A tyrosine presented its broad ring and polar hydroxyl from a strand of the target, among leucine, valine and methionine side chains. The target was a thioesterase superfamily protein from Desulfovibrionaceae, and its partner was a helical minibinder of 66 residues. All structures and outcomes described here were computed, and none should be taken as a laboratory measurement.

Target sequence: MDSNGVKELLGRRNNFANHAGVEMISVSPGAAVCRLAVGDEHLNPFGTVNAGAIYTLAETAFGAAANGHGNVTLAVNLSIAYLKPATGKLLTAKALELSAGGHMATYSVRVTDETGALVADVQAMGYRTKIPLEEV

Starting binder sequence: SGLADAIAEAIRNLRAIGFSDEQIADILRQALEEAENNEGGEEPEDVFERAVDRLVIQYRIGKDVR

Modelled complex:
Amino acid sequence: MDSNGVKELLGRRNNFANHAGVEMISVSPGAAVCRLAVGDEHLNPFGTVNAGAIYTLAETAFGAAANGHGNVTLAVNLSIAYLKPATGKLLTAKALELSAGGHMATYSVRVTDETGALVADVQAMGYRTKIPLEEV
Amino acid sequence: SGLADAIAEAIRNLRAIGFSDEQIADILRQALEEAENNEGGEEPEDVFERAVDRLVIQYRIGKDVR
């Protein structure tokens, strides 16, 4: 499955991310960009973006980048650092594959606000399979 | 050898991603059985590796890929 097919499939099937309002902007092998337009439903009691919403955005970008090769890649772990309160109206997550061995691959996801300021940083590891996405 | 190397690599990877020894043994048994029963002329290590991938998916997300 090519990256356009991956983007369509993940965009259709990712019910929680879709419910949260995460938009998949681009998908290619080992790279993805996702975006979240901030609404009131995303805010914590202090009026900044809920940490779980930021994680969902970043995780969605990771999943798109990892599966962007067209085969199933399973999340093994993700570690997120929240670096700055998100007080703006738009968050962008950019995921990039940093290394890939036979089955293990590592990813970076950077979450920025509309000014380009770094809001959160994710390091992730995936288990790569050779099973095409359309077979699951 | 190709198959022996594939087995060793599978054990290392499955441990690294948190599978128990019992789960690893179950995966290896099924994948080796599939490689042994292969009649399609495909290399045994390729059959084995594909079977491992299907079983990992079944364990982690509960989907049947076969």

At the start, Ile17 on the binder's first helix lay against that tyrosine, Tyr127, and against target Val76 and Met104. On the binder's third helix, Val56 also met Tyr127, while Ile57 nestled among target Val72, Thr129, Ile131 and Val136. Binder Asp53 and Arg60 hydrogen-bonded to the target backbone at Lys130 and Ala75, respectively. Each new design was made from, and compared with, the best one so far, called the template.

## Design 1: positions 17 and 61

With methionine in place of Ile17 and leucine in place of Ile61, the design ranked higher than the starting binder. Met17 kept target Val76 and Tyr127 but exchanged Met104 for Leu74, while binder Asn13 picked up Met104. On the third helix, Leu61 settled against target Leu74, which isoleucine had only grazed. Better coverage of Leu74 may explain the gain, though neither substitution was tested alone. Both entered the template.

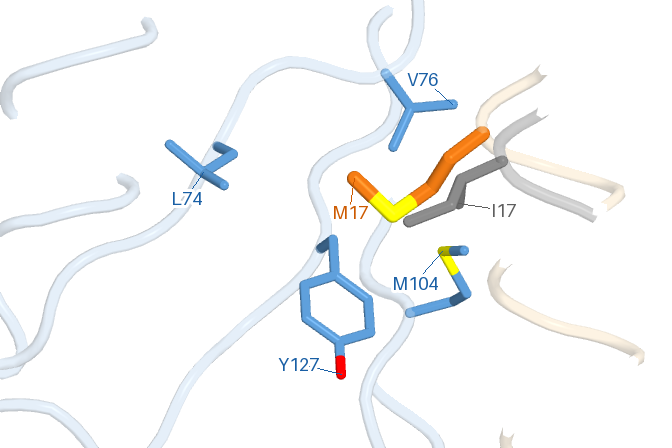
Methionine (orange) in place of binder Ile17 (gray), with target Leu74, Val76, Met104 and Tyr127 in blue. Only one of the repeated predictions is pictured each time, with dashes for its possible hydrogen bonds; a bond that most other predictions lack is treated as absent in the text.

## Design 2: positions 13 and 57

Serine in place of Asn13, together with valine in place of Ile57, ranked lower. Ser13 still reached target Tyr127 but lost Met104. Val57 retained only target Ile131, giving up Val72, Thr129 and Val136. Both side chains were shorter than before, and lost packing at either position could have been responsible.

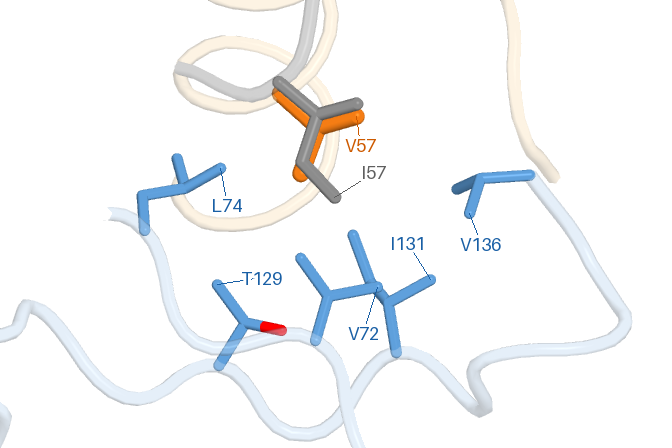
Valine in place of binder Ile57, with target Val72, Leu74, Thr129, Ile131 and Val136.

## Design 3: positions 17 and 53

A design with phenylalanine in place of Met17 and leucine in place of Asp53 ranked far lower. It had no reliably predicted position on the target. In the template, Asp53 hydrogen-bonded to target Tyr127 as well as the Lys130 backbone, which a leucine side chain could not do. A rigid ring might also have fitted poorly where flexible methionine had lain.

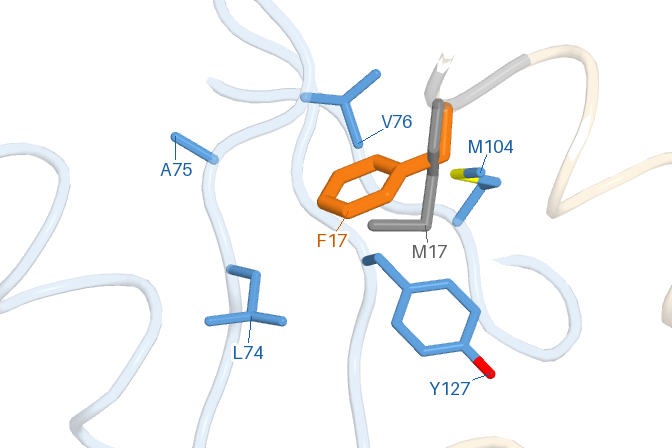
Phenylalanine in place of binder Met17, laid onto the template's pose beside target Leu74, Val76, Met104 and Tyr127.

## Design 4: position 13

Tryptophan in place of Asn13 ranked far lower than the template. The large ring kept asparagine's contacts with target Met104 and Tyr127 and added His103, so the contacts alone did not explain the fall. Its bulk may have been awkward at this point on the first helix: touching more of a target need not mean fitting it better.

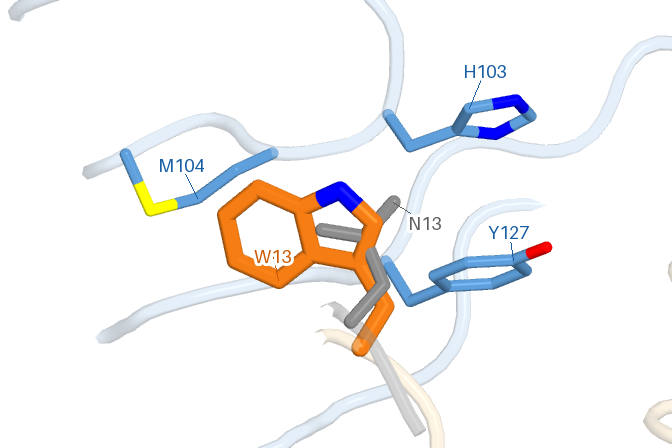
Tryptophan in place of binder Asn13, with target His103, Met104 and Tyr127.

## Design 5: position 63

The binder ranked lower with tryptophan in place of Lys63. In the loop after the third helix, either side chain rested on target Val136, but with tryptophan present, binder Ile57 lost its own contact with that valine. The ring may have disturbed existing packing without supplying a new partner.

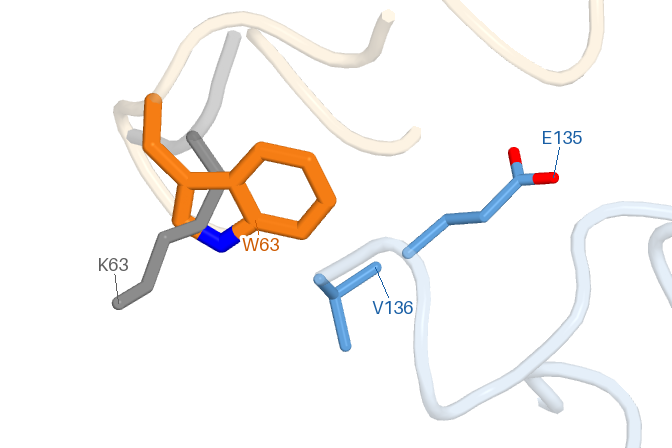
Tryptophan in place of binder Lys63, near target Glu135 and Val136.

## Design 6: positions 13 and 17

Valine in place of Asn13 and leucine in place of Met17 gave a design that ranked far lower. Both first-helix residues stayed on target Tyr127, but Val13 traded Met104 for His103, and Leu17 kept Val76 while losing Leu74. The branched side chains seemed to cover the target's nonpolar strands less well, although their separate effects were unknown.

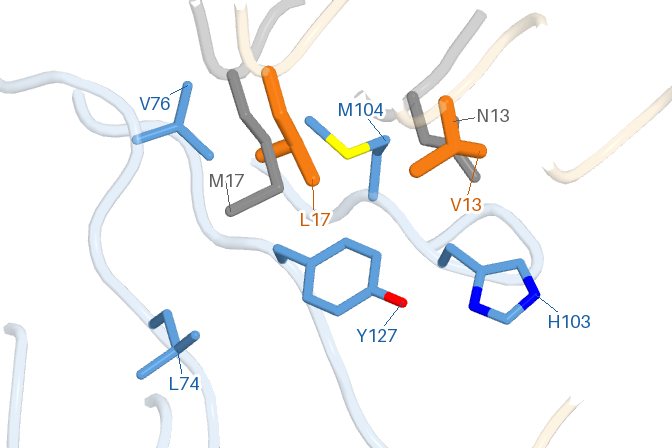
Valine in place of binder Asn13 and leucine in place of Met17, with target Leu74, Val76, His103, Met104 and Tyr127.

## Design 7: position 53

Glutamine in place of Asp53 ranked lower. It preserved the hydrogen bond to the target's Lys130 backbone, but bonded to His103 instead of Tyr127, which it now simply leaned against. It also lost target Ile131, and binder Ile57 came away from Thr129. Hydrogen bonding alone was apparently insufficient here, and aspartate's shorter reach or negative charge probably mattered too.

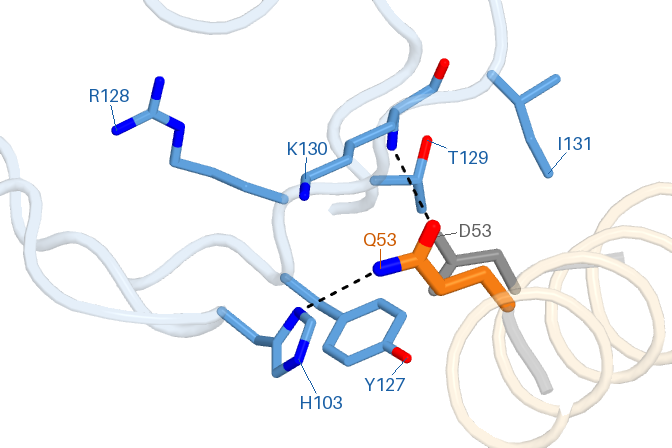
Glutamine in place of binder Asp53, with target His103, Tyr127, Thr129, Lys130 and Ile131.

## Design 8: position 20

Aspartate in place of Ser20 left the ranking essentially unchanged. Neither side chain made lasting contact with the target from this binder loop, so the new charge presumably had little to act on. The template kept its serine.

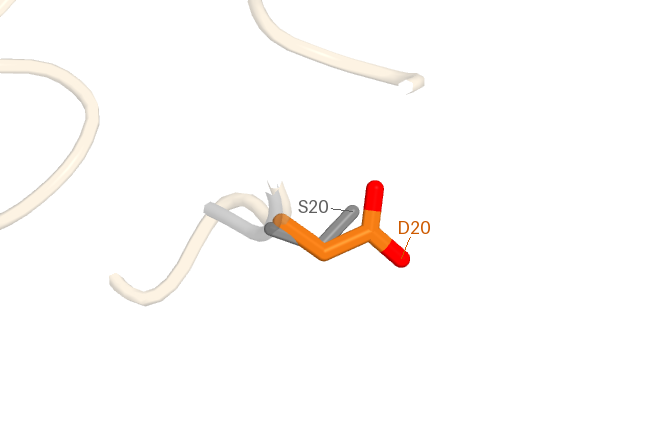
Aspartate in place of binder Ser20, with no target residue near enough to be drawn.

## Design 9: positions 17 and 53

With leucine in place of Met17 and alanine in place of Asp53, the design ranked far lower. The prediction offered no dependable arrangement of the complex. Alanine's methyl group could not replace aspartate's hydrogen bonds to target Tyr127 and Lys130, a plausible cause, but the shorter reach of Leu17 may have contributed.

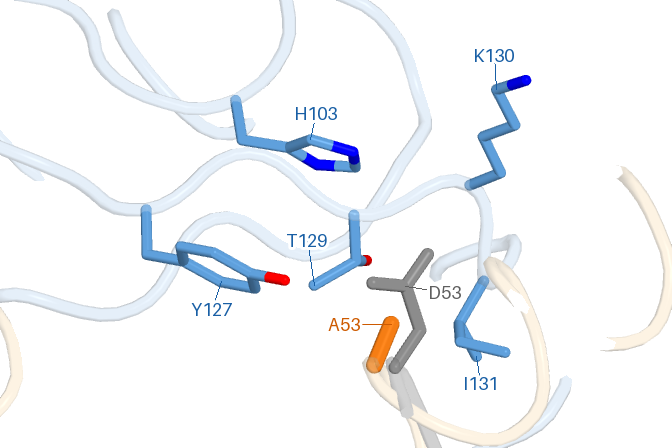
Alanine in place of binder Asp53, with target His103, Tyr127, Thr129, Lys130 and Ile131.

## Design 10: position 57

Phenylalanine in place of Ile57 ranked below the template. The ring retained target Val72, Ile131 and Val136 but lost Thr129, and binder Lys63 slipped off Val136. Elsewhere, binder Met17 gained target Met104, and the backbones of binder Arg66 and target Glu135 formed a hydrogen bond. These scattered changes suggested that the binder had shifted to accommodate the ring, at a net cost.

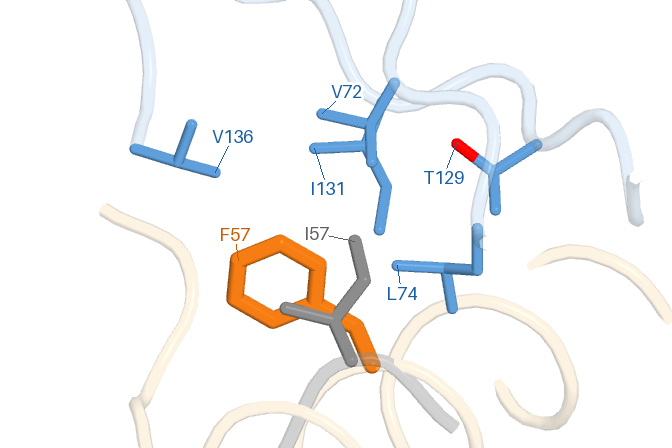
Phenylalanine in place of binder Ile57, among target Val72, Leu74, Thr129, Ile131 and Val136.

## Design 11: positions 53 and 60

The pairing of histidine in place of Asp53 with leucine in place of Arg60 ranked far lower. No trustworthy placement of the binder emerged. In the template, Arg60 lay along target Leu74 and hydrogen-bonded to the Ala75 backbone, while Asp53 held the Lys130 backbone. Changing both probably removed polar links that positioned the third helix, but the effect of losing arginine was not isolated.

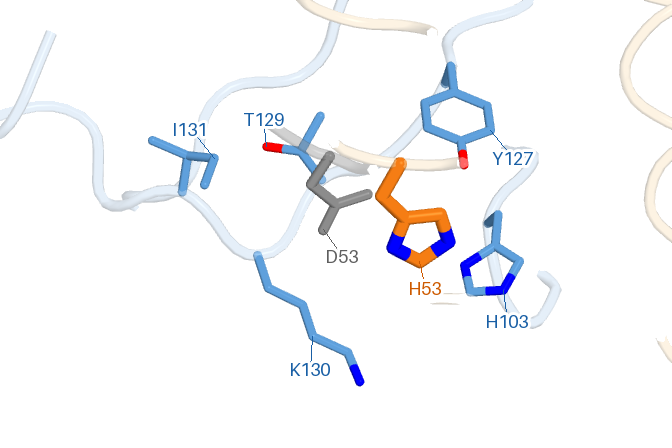
Histidine in place of binder Asp53, with target His103, Tyr127, Thr129, Lys130 and Ile131.

## Design 12: position 57

The design carrying methionine in place of Ile57 ranked lower. Methionine kept target Val72, Ile131 and Val136 and extended to Leu74, but, like valine and phenylalanine, it missed Thr129. Since all of these side chains were hydrophobic, the preference for isoleucine likely reflected its particular length and branching.

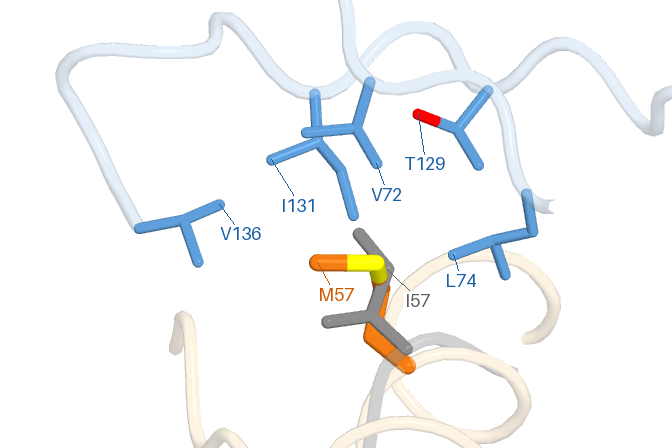
Methionine in place of binder Ile57, with target Val72, Leu74, Thr129, Ile131 and Val136.

## Design 13: positions 17 and 63

Leucine in place of Met17, combined with isoleucine in place of Lys63, ranked lower. Leu17 held only target Tyr127, losing Leu74 and Val76, whereas Ile63 touched Val136 as lysine had. A salt bridge appeared between binder Glu49 and target Lys130. The reduced packing at position 17 was the most visible liability, although Ile63 could not be ruled out.

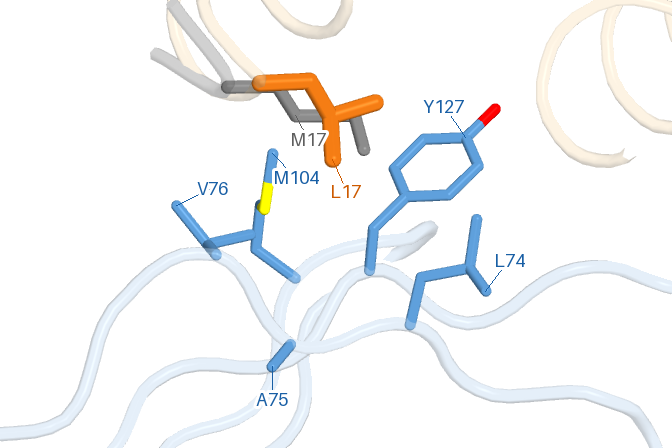
Leucine in place of binder Met17, with target Leu74, Val76, Met104 and Tyr127.

## Design 14: position 49

Aspartate in place of Glu49 ranked higher and was carried forward. From the third helix, the template's glutamate had only brushed target Lys130. Aspartate formed a salt bridge with that lysine and a hydrogen bond with target His103. The charge was the same, so the benefit probably came from a shorter, less flexible side chain holding its carboxylate within reach of both partners.

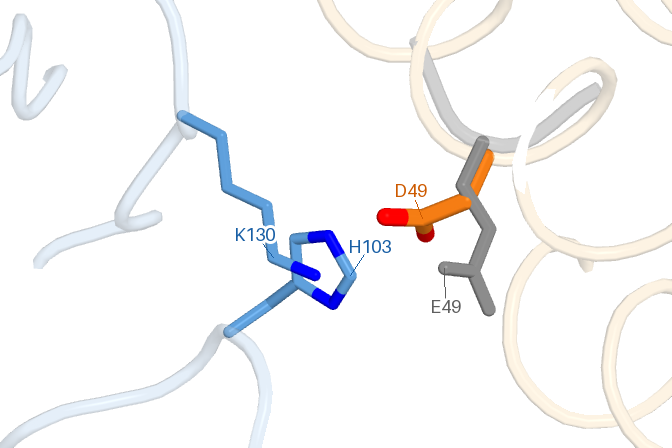
Aspartate in place of binder Glu49, with target His103 and Lys130.

## Design 15: position 57

With asparagine in place of Ile57, the binder ranked far lower than the new template. Its position on the target was too uncertain for contacts to be read. Isoleucine had occupied the largely nonpolar patch of target Val72, Thr129, Ile131 and Val136. An amide there would probably have surrendered hydrogen bonds to water with little in return.

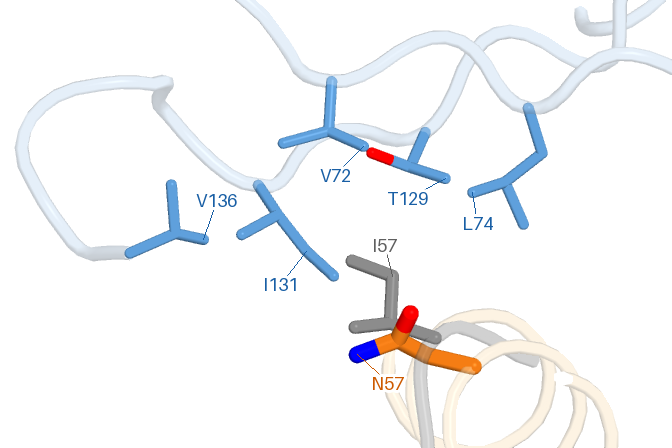
Asparagine in place of binder Ile57, with target Val72, Leu74, Thr129, Ile131 and Val136.

## Design 16: position 56

Isoleucine in place of Val56 produced a design that ranked higher and became the template. Like valine, it lay against target Tyr127, and its extra carbon may have filled the space beside the ring more snugly. Binder Met17 also regained target Val76, a contact that had lapsed in the preceding template.

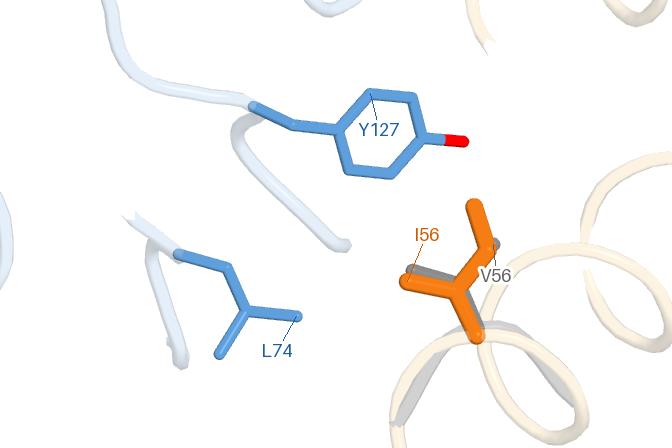
Isoleucine in place of binder Val56, beside target Leu74 and Tyr127.

## Design 17: positions 13 and 16

Together, tryptophan in place of Asn13 and isoleucine in place of Ala16 ranked lower. Trp13 added target His103 and Met125 to the existing Met104 and Tyr127 contacts, but binder Met17 lost Val76. Ile16, like alanine, only skimmed the target. As in design 4, bulk at position 13 may have kept the first helix from seating well.

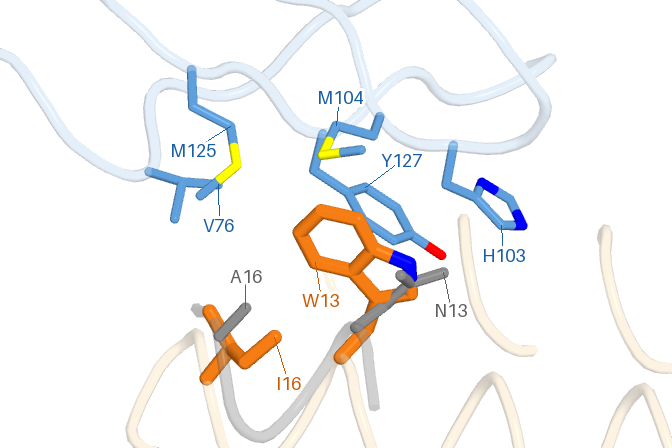
Tryptophan in place of binder Asn13 and isoleucine in place of Ala16, with target Val76, His103, Met104, Met125 and Tyr127.

## Design 18: positions 54 and 58

A design with isoleucine in place of Arg54 and lysine in place of Gln58 ranked higher, and both third-helix substitutions joined the template. Position 54 made only glancing contact with target Ile131 before and after, and position 58 had no persistent partner on the target. The contacts did not explain the gain, and neither substitution could be credited alone.

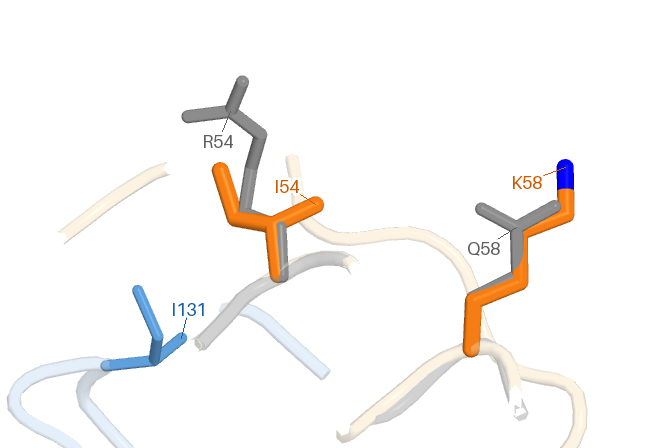
Isoleucine in place of binder Arg54 and lysine in place of Gln58, with target Ile131.

## Design 19: position 61

Aspartate in place of Leu61 ranked lower. Leucine had rested against target Leu74, which the short, charged aspartate scarcely reached. Binder Ile54 gained packing with target Ile131, and binder Ile56 with Leu74, but these apparently did not make up for putting a carboxylate beside a nonpolar surface.

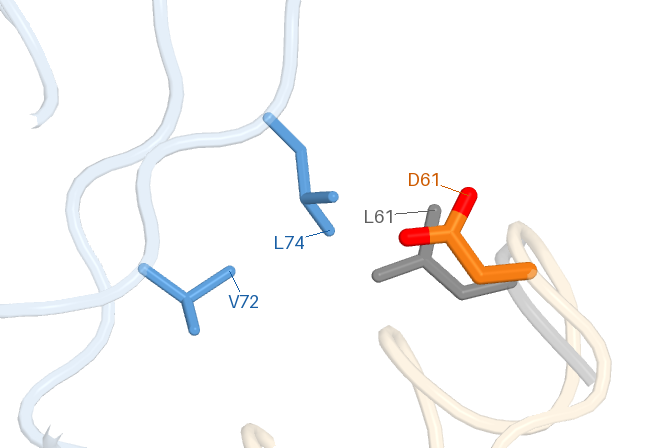
Aspartate in place of binder Leu61, near target Val72 and Leu74.

## The final binder

Design 18 was the best overall. It ranked far higher than the starting binder, and its interface was predicted with confidence. It carried methionine in place of Ile17, aspartate in place of Glu49, isoleucine in place of both Arg54 and Val56, lysine in place of Gln58, and leucine in place of Ile61.

Final binder sequence: SGLADAIAEAIRNLRAMGFSDEQIADILRQALEEAENNEGGEEPEDVFDRAVDILIIKYRLGKDVR

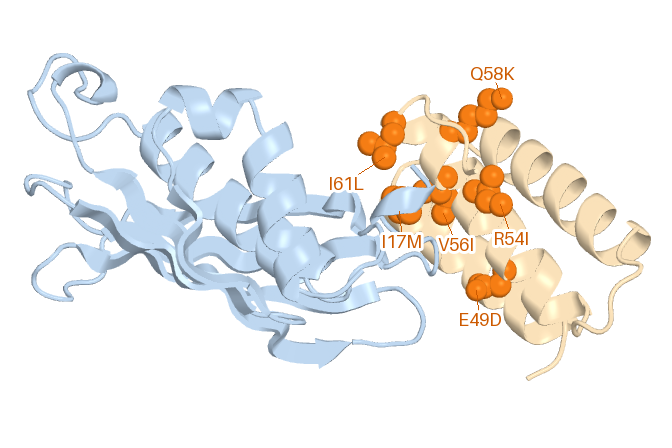
The whole final complex, with the target in pale blue, the binder in pale orange and side chains that differ from the start as orange spheres.

## What the predictions favored

The predictions favored closely fitted nonpolar side chains over the target's strands: flexible methionine at binder position 17 across Leu74, Val76 and Tyr127, isoleucine at 56 against Tyr127, and leucine at 61 against Leu74. At binder position 57, facing target Val72, Thr129, Ile131 and Val136, isoleucine outranked every alternative tried.

Around that packing, they favored short acidic residues. Binder Asp53 engaged target Tyr127 and the Lys130 backbone, and binder Asp49 engaged His103 and the charge of Lys130. Binder Asn13 against target Met104 and Tyr127, Arg60 at the Ala75 backbone and Lys63 on Val136 were also retained, though Arg60 was never changed alone. In the final model, binder Arg50 and Val65 touched target Ile131, while target Glu135 formed a salt bridge with Arg50 and a backbone hydrogen bond with binder Arg66. Those positions were never varied.

The changes to avoid, by these predictions, were replacing Asp53, putting asparagine at 57 or aspartate at 61, and introducing large aromatic rings at 13, 57 or 63. Designs with leucine or phenylalanine at 17 also ranked lower, always alongside another substitution. For this target, the predictions favored small adjustments of side-chain length and shape that left the existing hydrogen bonds in place.